Target, an AB hydrolase-1 domain-containing protein from the grasses (possibly one domain of it): FQVELVILVGHGSGGLSLIHAMHQFVDRIRQAIFVAATMLPFGLQTDEDKKDGLPTLPENEINLIFGTGADDPPTTAVLRPEFQRERLSQQSPEEESVLASMLMRPWPVTAISTASFEGDDERLNRIKRVFIKTERDHMLNPQQQDSMIKKWPPSEVLEIDTDHSPFFSAPEQLFNLIVKSL

Starting binder, a 93-residue minibinder: GDDDESLKKLLRPVLEPLKEFSAEFGGSIIVIAENDDGKALVAIVIFSADDDDPFVFFGPVDLDDEDWEEELQEAFKEALSSSNRSRFRRFFS

Co-folded model of the target and the binder:
């Protein structure tokens, strides 16, 4: 059994990891599936990229952590606990939403917001792309997802009527869509 | 287990760079490997900067089987089972 090609699935900021991999290993990737994920071929280079690809959260809902000092950009962002369900998992069962909040990880805000990739979108377009759009997403809203899809159309757009976290809110439906797209 | 280590070795050239990317940008990645015979190896790999061993493997799934879609769906459902759900959710939150 030998591995020739892989299929990658990314969620949220994990979309940037997929894009990075696509630039570096284009000939190893058969398909990239973006689940409510940042899908920008060159990362976040312009103000428009940041508007499309980054969550737009009010300052009162997040805490910024300045891990390298107050004069440096913040290293991480964390949703304040009282806003986590509303933004991430408002359509998930409460038990799942509580678990998601207990497991939530700090978000590497500066690394994400300054991600930039050089390359040729013609090479990237050799990889089949699928976007699974979360229709009730309060983190990366449907208009942001639509903008990324319109500017760099994937081969297929599938829809799931969930919050930002279909893994918790509709896990079976999510995996059925992933399988359908293969 | 020994089966997990064999799958990790097979996928390592793809998984090591992806682990670094996931550490930089957060989030987690699912990797599904396809062999040169057209058979899929489902490796549900969940990366986190905080996890020394982020791999959860399921499969293989034979694409020549009549029911391969249902087999793949079953593998994904097993990945979401209660025994693995906290690890899986932790990486996609």
């Amino acid at each position: 059994f030998q591995v020739e090609l892989v299929i990658l699935v990314g969620h949220g900021s994990g979309g940037l990891s997929l894009i990075h991999a696509m630039h570096q290993f284009v000939d190893r990737i058969r398909q990239a599936i973006f689940v409510a994920a940042t899908m920008l071929p060159f990362g976040l280079q312009t103000d428009e990229d940041k508007k499309d690809g980054l969550p737009t959260l009010p300052e009162n809902e997040i805490n910024l952590i300045f891990g390298t000092g107050a004069d440096d950009p913040p290293t991480t962002a964390v949703l304040r606990p009282e806003f986590q369900r509303e933004r991430l998992s408002q359509q998930s069962p409460e038990e799942e939403s509580v678990l998601a909040s207990m497991l939530m990880r700090p978000w590497p805000v500066t690394a994400i917001s300054t991600a930039s990739f050089e390359g040729d979108d013609e090479r990237l377009n050799r990889i089949k792309r699928v976007f699974i759009k979360t229709e009730r997403d309060h983190m990366l809203n449907p208009q942001q997802q639509d903008s990324m899809i319109k500017k760099w159309p994937p081969s297929e757009v599938l829809e799931i009527d969930t919050d930002h976290s279909p893994f918790f809110s509709a896990p079976e439906q999510l995996f059925n869509l992933i399988v359908k797209s293969l | 287990g020994d089966d997990d280590e064999s799958l990790k070795k097979l996928l390592r050239p793809v998984l090591e760079p992806l682990k670094e990317f996931s550490a930089e940008f957060g989030g987690s990645i699912i990797v599904i490997a396809e062999n040169d015979d057209g058979k899929a190896l489902v490796a549900i790999v969940i990366f986190s900067a905080d996890d020394d061993d982020p791999f959860v493997f399921f499969g293989p799934v034979d694409l020549d089987d009549e029911d391969w879609e249902e087999e793949l769906q079953e593998a994904f459902k097993e990945a979401l089972s209660s025994s693995n759900r906290s690890r899986f959710r932790r990486f996609f939150s």

The site centered on the target's strand from Glu4 to His11, which paired with the binder's first strand. The binder's first helix lay against target Ser13 to Phe25, and its second against Phe175 and Val179. All structures and effects on binding here were computed, not measured in a laboratory.

## Candidate 1

The binder mutations were isoleucine 29 to lysine and phenylalanine 88 to asparagine. Ile29, in the first strand, rested against target Ser17 and Leu18; Phe88, in the second helix, had no steady contact.

The pair left a far weaker predicted binder, with no reliable placement. Burying a charge may have been costly, as may losing an aromatic ring from the fold.

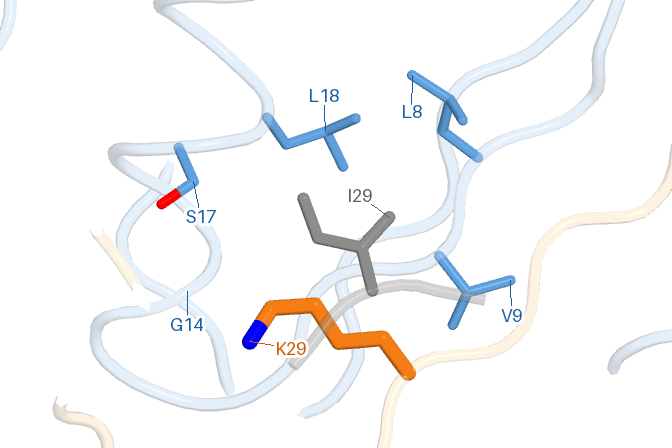
Isoleucine 29 to lysine near target Ser17 and Leu18, with the old side chain gray, the new one orange and target residues blue. These views use one predicted model apiece and draw its polar contacts as dashes; the description keeps to bonds found in a majority of the models.

## Candidate 2

Leucine 18 went to aspartate and aspartate 50 to tryptophan. From the first helix, Leu18 touched target Leu8, while the loop residue Asp50 formed a salt bridge with target Arg105.

With these installed, the binder was predicted to be far inferior and could not be confidently docked. A carboxylate probably suited Leu8 poorly, though the salt bridge was also removed.

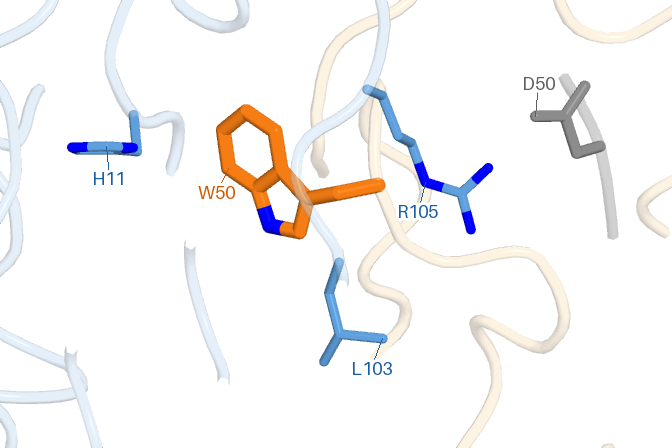
Aspartate 50 to tryptophan, laid onto the earlier pose, near target Leu103 and Arg105.

## Candidate 3

This candidate changed leucine 10 to phenylalanine and glycine 27 to serine. Leu10, in the first helix, met target Phe1 and Val3; Gly27, in a loop, grazed Ser13 and Gly14.

For this variant, predicted binding was about the same, and the starting design was retained. Phe10 lay against target Glu4 and Arg28, and Ser27 hydrogen-bonded to the Gly14 backbone. The new contacts apparently just offset those lost.

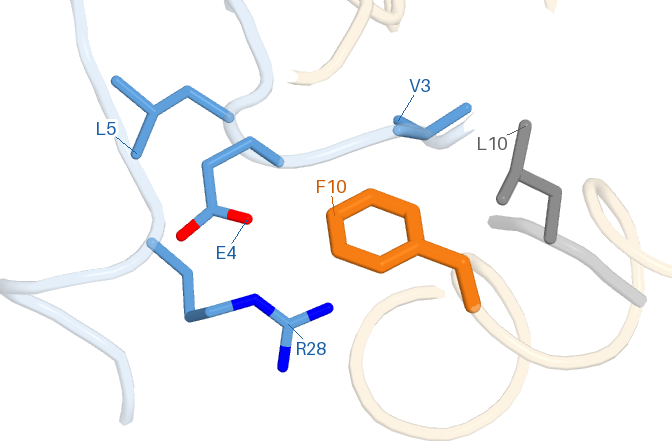
Leucine 10 to phenylalanine, with the old binder laid onto the new pose, near target Glu4 and Arg28.

## Candidate 4

Aspartate 36 became tyrosine and aspartate 50 became serine. The loop residue Asp36 made a backbone hydrogen bond with target Gln2 and sat near the like-charged Glu4; Asp50 paired with Arg105.

The mutations left an about equally good predicted binder and were not kept. Tyr36 leaned on Gln2, and Ser50 had no lasting contact. Either the salt bridge mattered little or relief of the repulsion compensated.

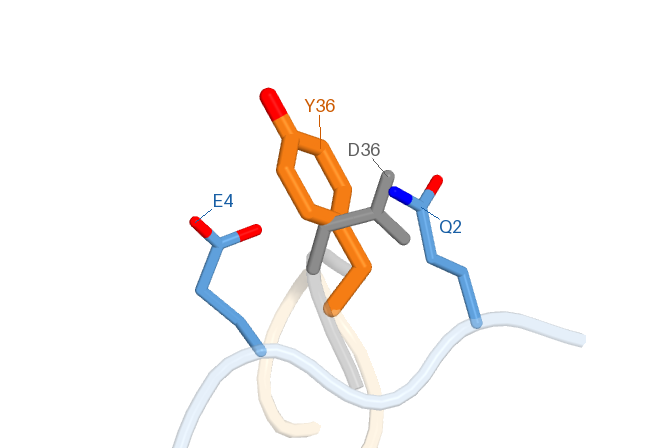
Aspartate 36 to tyrosine beside target Gln2 and Glu4.

## Candidate 5

Leucine 41 was changed to methionine and phenylalanine 92 to tryptophan. Leu41, in the second strand, touched target Phe1, and Phe92, ending the second helix, touched His11.

With both installed, the modelled binder proved inferior. Neither new residue held a steady contact, suggesting that shape mattered as well as hydrophobicity.

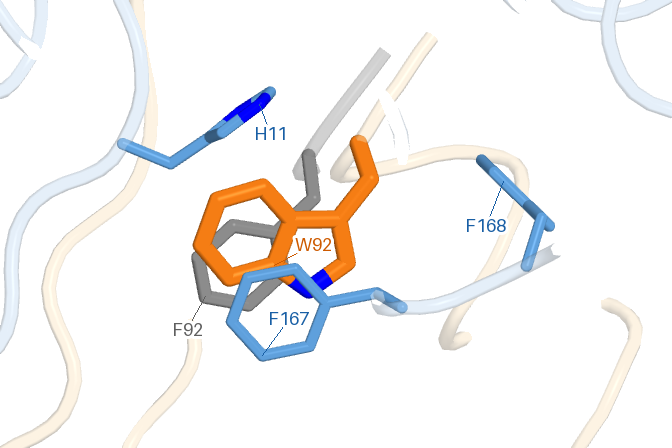
Phenylalanine 92 to tryptophan near target His11, Phe167 and Phe168.

## Candidate 6

The mutations were phenylalanine 25 to isoleucine and alanine 33 to serine. Phe25, ending the first helix, sat among target Leu16, Ala111, Ile112, Ala115 and Phe117, with a backbone hydrogen bond to Ser13. Ala33, in the first strand, touched Val3.

This variant's interface was predicted to bind worse. Ile25 lost Ser13, Ala115 and Phe117, and Ser33 only brushed Leu5 and Val6. Isoleucine probably filled the pocket less fully than a ring, though the polar serine may have contributed.

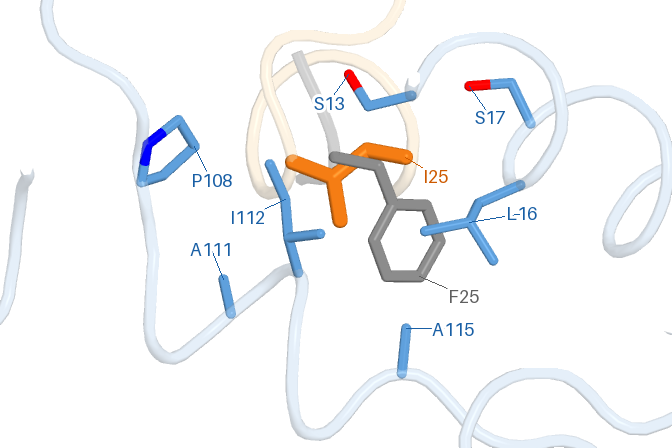
Phenylalanine 25 to isoleucine among target Leu16, Ala111, Ile112 and Ala115.

## Candidate 7

Valine 31 went to isoleucine and lysine 39 to valine. Val31, in the first strand, nestled against target Val6 and Leu8; Lys39, in a loop, skimmed Phe1.

These left a much weaker predicted binder without a dependable pose. An extra carbon may have crowded the paired strands, but the loop mutation could also have been responsible.

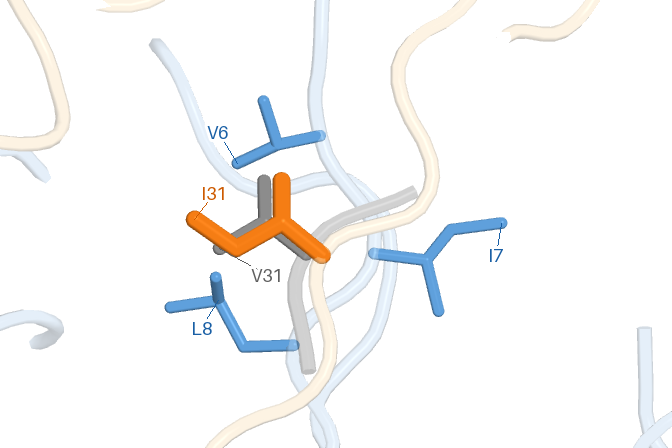
Valine 31 to isoleucine beside target Val6, Ile7 and Leu8.

## Candidate 8

Leucine 18 became lysine and serine 86 became leucine. Leu18 contacted target Leu8, and Ser86, in the second helix, lightly touched Leu103.

With these installed, the binder was computed to be far inferior, and its position was uncertain. Both charges had now fared badly at position 18, suggesting a need for a nonpolar side chain, though neither was tested alone.

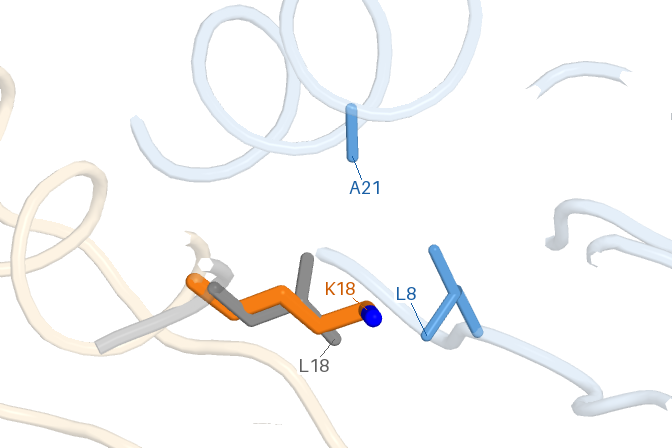
Leucine 18 to lysine near target Leu8 and Ala21.

## Candidate 9

This candidate changed valine 14 to glutamate and glutamate 34 to asparagine. Val14, in the first helix, touched target Val6. Glu34, in the first strand, made backbone hydrogen bonds with Glu4 and Leu5 and a salt bridge with Arg30.

For this variant, predicted binding was worse. Glu14 gained a salt bridge with target Arg28 but left Val6, and Asn34 kept only the bond to Glu4. The new ion pair apparently could not repay those losses.

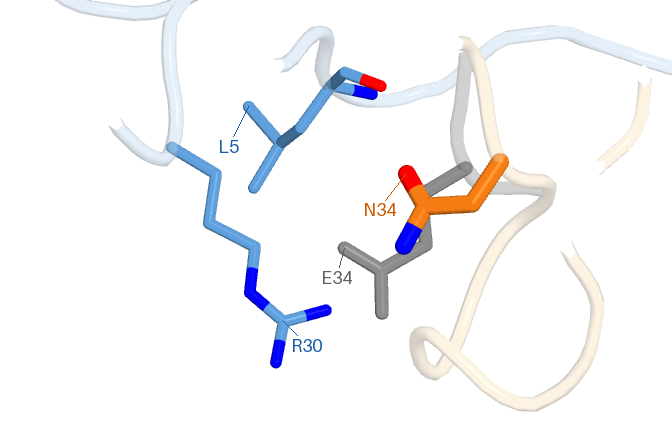
Glutamate 34 to asparagine near target Leu5 and Arg30.

## Candidate 10

Leucine 41 was changed to serine and arginine 89 to isoleucine. Leu41 lay against target Phe1, while Arg89, in the second helix, just reached Leu103.

The pair left a weaker predicted binder. Ile89 settled against target Leu99, Ala100, Leu103 and Phe168, but Ser41 had no steady contact. Losing leucine, perhaps also a support for the binder's fold, may have outweighed the gain.

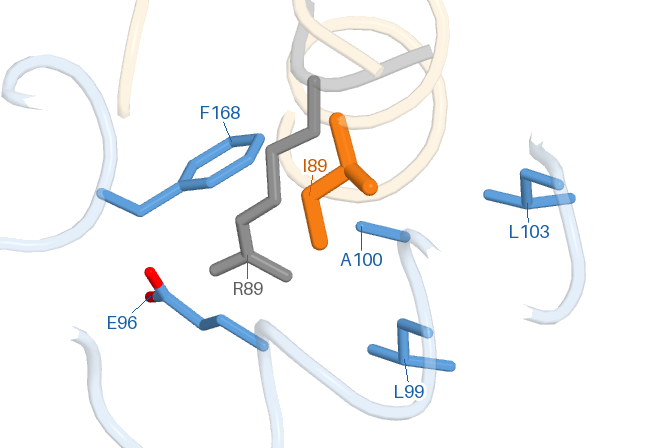
Arginine 89 to isoleucine among target Leu99, Ala100, Leu103 and Phe168.

## Candidate 11

Both mutations were in the second helix: phenylalanine 76 to methionine and phenylalanine 91 to lysine. Phe76 touched target Phe175, and Phe91 had no lasting contact.

With these installed, the binder was predicted to be superior and became the best design so far. Met76 reached target Ile178 as well as Phe175, while Lys91 lay against Met102 and hydrogen-bonded to its backbone. Methionine's flexibility and lysine's long, polar-tipped chain may both have helped.

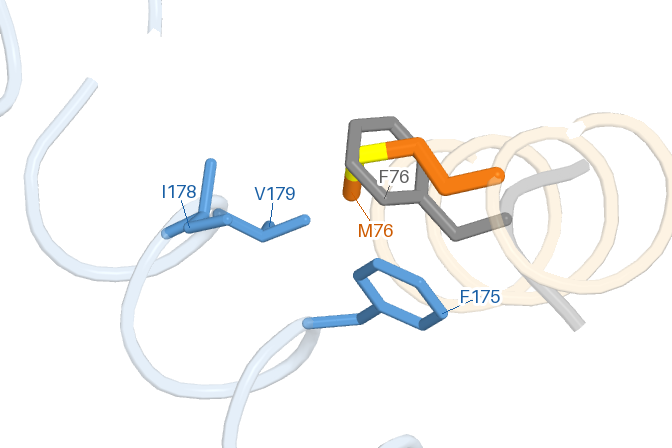
Phenylalanine 76 to methionine near target Phe175, Ile178 and Val179.

## Candidate 12

On this new background, glycine 27 went to alanine and alanine 49 to glycine, both in loops. Gly27 made a backbone hydrogen bond to target Ser13, and Ala49 grazed Arg105.

This variant was predicted to bind far worse, with no trustworthy pose. Serine had earlier been tolerated at position 27, so size alone was an unconvincing explanation. Alanine's missing hydroxyl, the changed background or a looser loop at Gly49 could have mattered.

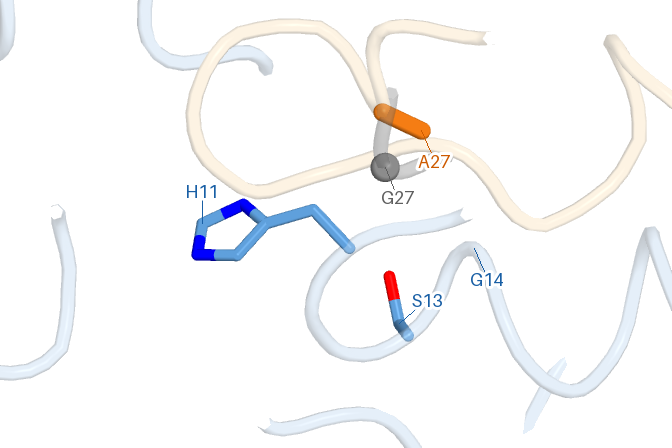
Glycine 27 to alanine near target His11, Ser13 and Gly14.

## Candidate 13

Glycine 26 became lysine and aspartate 36 became alanine. The loop residue Gly26 skimmed target Ser13, Gly14, Ser17 and Pro108; Asp36 had its backbone bond with Gln2.

These left a far weaker predicted binder. Lys26 bonded to Ser13 and touched Pro108, but approached the like-charged Arg105, and binder Gly27 and Ser28 lost their backbone bonds to Ser13 and His11. Ala36 lost its bond too. Repulsion and a distorted turn were plausible causes.

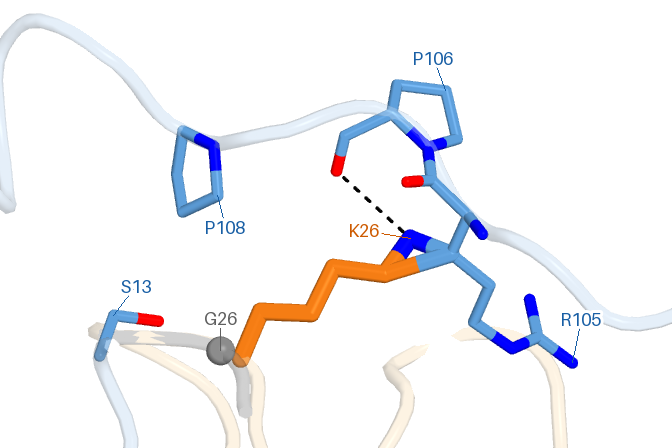
Glycine 26 to lysine near target Ser13, Arg105 and Pro108.

## Candidate 14

The mutations were leucine 11 to alanine and phenylalanine 92 to leucine. Leu11, in the first helix, touched target Val3, and Phe92 now rested on Met102.

With both installed, the modelled binder proved far inferior. Ala11 had no steady contact and Leu92 only brushed Met102, so shrinking these side chains probably loosened the packing at both ends of the binder.

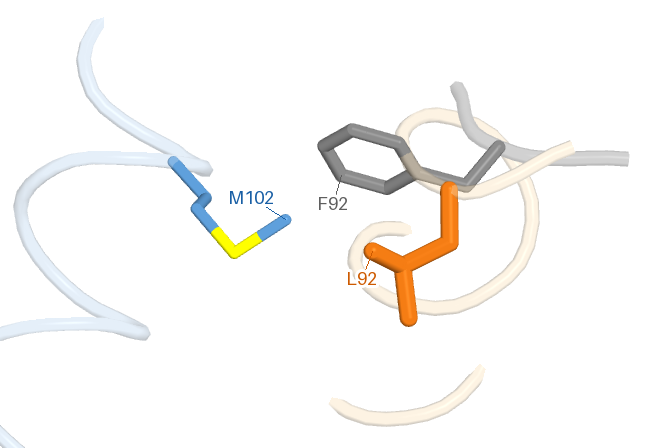
Phenylalanine 92 to leucine beside target Met102.

## Candidate 15

Leucine 41 went to valine and arginine 87 to glutamine. Leu41 now only grazed target Leu182. Arg87, in the second helix, lay against Leu103 and hydrogen-bonded to its backbone, despite the nearby Arg105.

For this variant, predicted binding was far worse. Val41 touched target Phe1, but Gln87 lost steady contact, and binder Glu34 lost its backbone bond with Leu5. Glutamine was probably too short to replace arginine, and valine may have disturbed the fold.

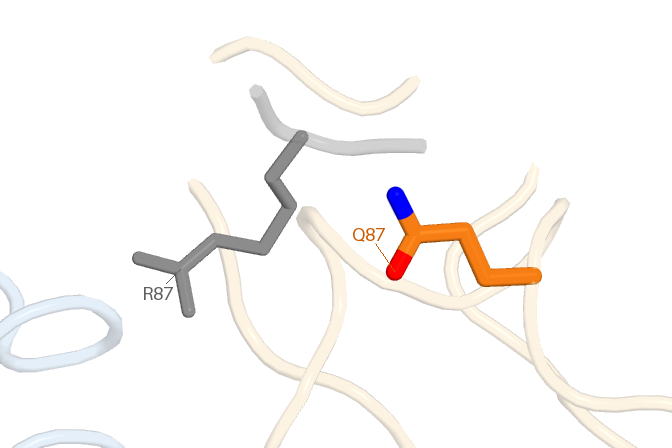
Arginine 87 to glutamine, with the old binder laid onto the new pose and no target residue close enough to draw.

## Candidate 16

This candidate changed phenylalanine 25 to tyrosine and serine 28 to aspartate. Phe25 sat among target Leu16, Ala111, Ala115 and Phe117, bonding to Ser13 through its backbone. Ser28, opening the first strand, paired with the His11 backbone.

The mutations left a stronger predicted binder, which became the best design so far. Tyr25 gave up Ala111 but added contacts with Ser17 and His20, including a hydrogen bond to His20. Asp28 kept the His11 pairing. A ring with a polar tip likely suited this pocket, though the aspartate may have shared the credit.

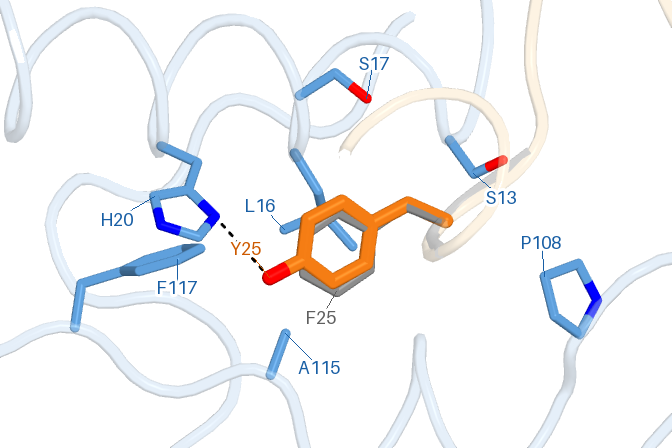
Phenylalanine 25 to tyrosine among target Leu16, Ser17, His20, Ala115 and Phe117.

## Candidate 17

Glutamate 69 became tryptophan and arginine 87 became glutamine, both in the second helix. Glu69 touched target Val179, and Arg87 still hydrogen-bonded to Leu103.

With these installed, the binder was predicted to be inferior. Trp69 added target Phe175, but binder Leu72 lost Val179 and Glu34 lost its bond with Leu5. Gln87 touched Leu103 without the hydrogen bond, again suggesting insufficient reach, while the bulky tryptophan may have displaced its neighbors.

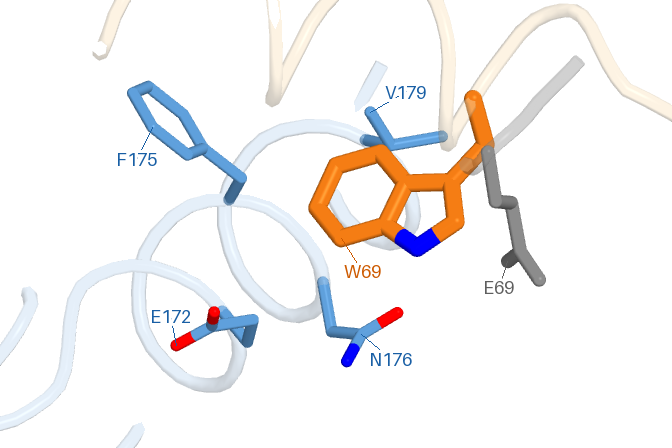
Glutamate 69 to tryptophan, with the old binder laid onto the new pose, near target Phe175 and Val179.

## What the target wanted

Candidate 16 was the best overall, carrying Tyr25, Asp28, Met76 and Lys91. It was predicted to bind far better than the start, with a confidently modelled interface.

Final binder: GDDDESLKKLLRPVLEPLKEFSAEYGGDIIVIAENDDGKALVAIVIFSADDDDPFVFFGPVDLDDEDWEEELQEAMKEALSSSNRSRFRRKFS

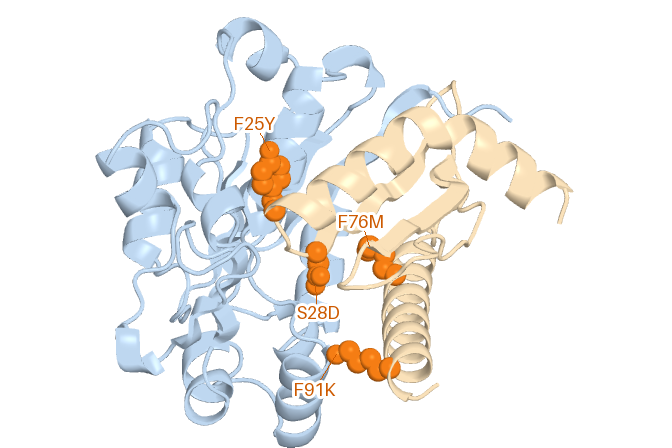
The final complex, with the target pale blue, the binder pale orange and side chains that differ from the start as orange spheres.

Since mutations came in pairs, preferences at single positions remained inferences. The predictions favored an intact strand pairing, with binder residues 28, 30, 32 and 34 bonded to target His11, Val9, Ile7 and Leu5. Around it they favored nonpolar Leu11, Val14, Leu18, Ile29 and Val31, leucine in the second strand at 41, and Glu34 facing target Arg30.

At binder position 25 they favored an aromatic ring, best as tyrosine reaching target His20. In the second helix they favored flexible, hydrophobic Met76 against target Phe175 and Ile178, long Arg87 and Lys91 reaching the backbone of Leu103 and Met102, and Phe92 against Met102.

The changes to avoid, according to the predictions, were charges at binder positions 14, 18 and 29, lysine at 26 near target Arg105, shorter side chains at 11 and 87, and extra bulk or lost strand bonds accepted in exchange for a new side-chain contact.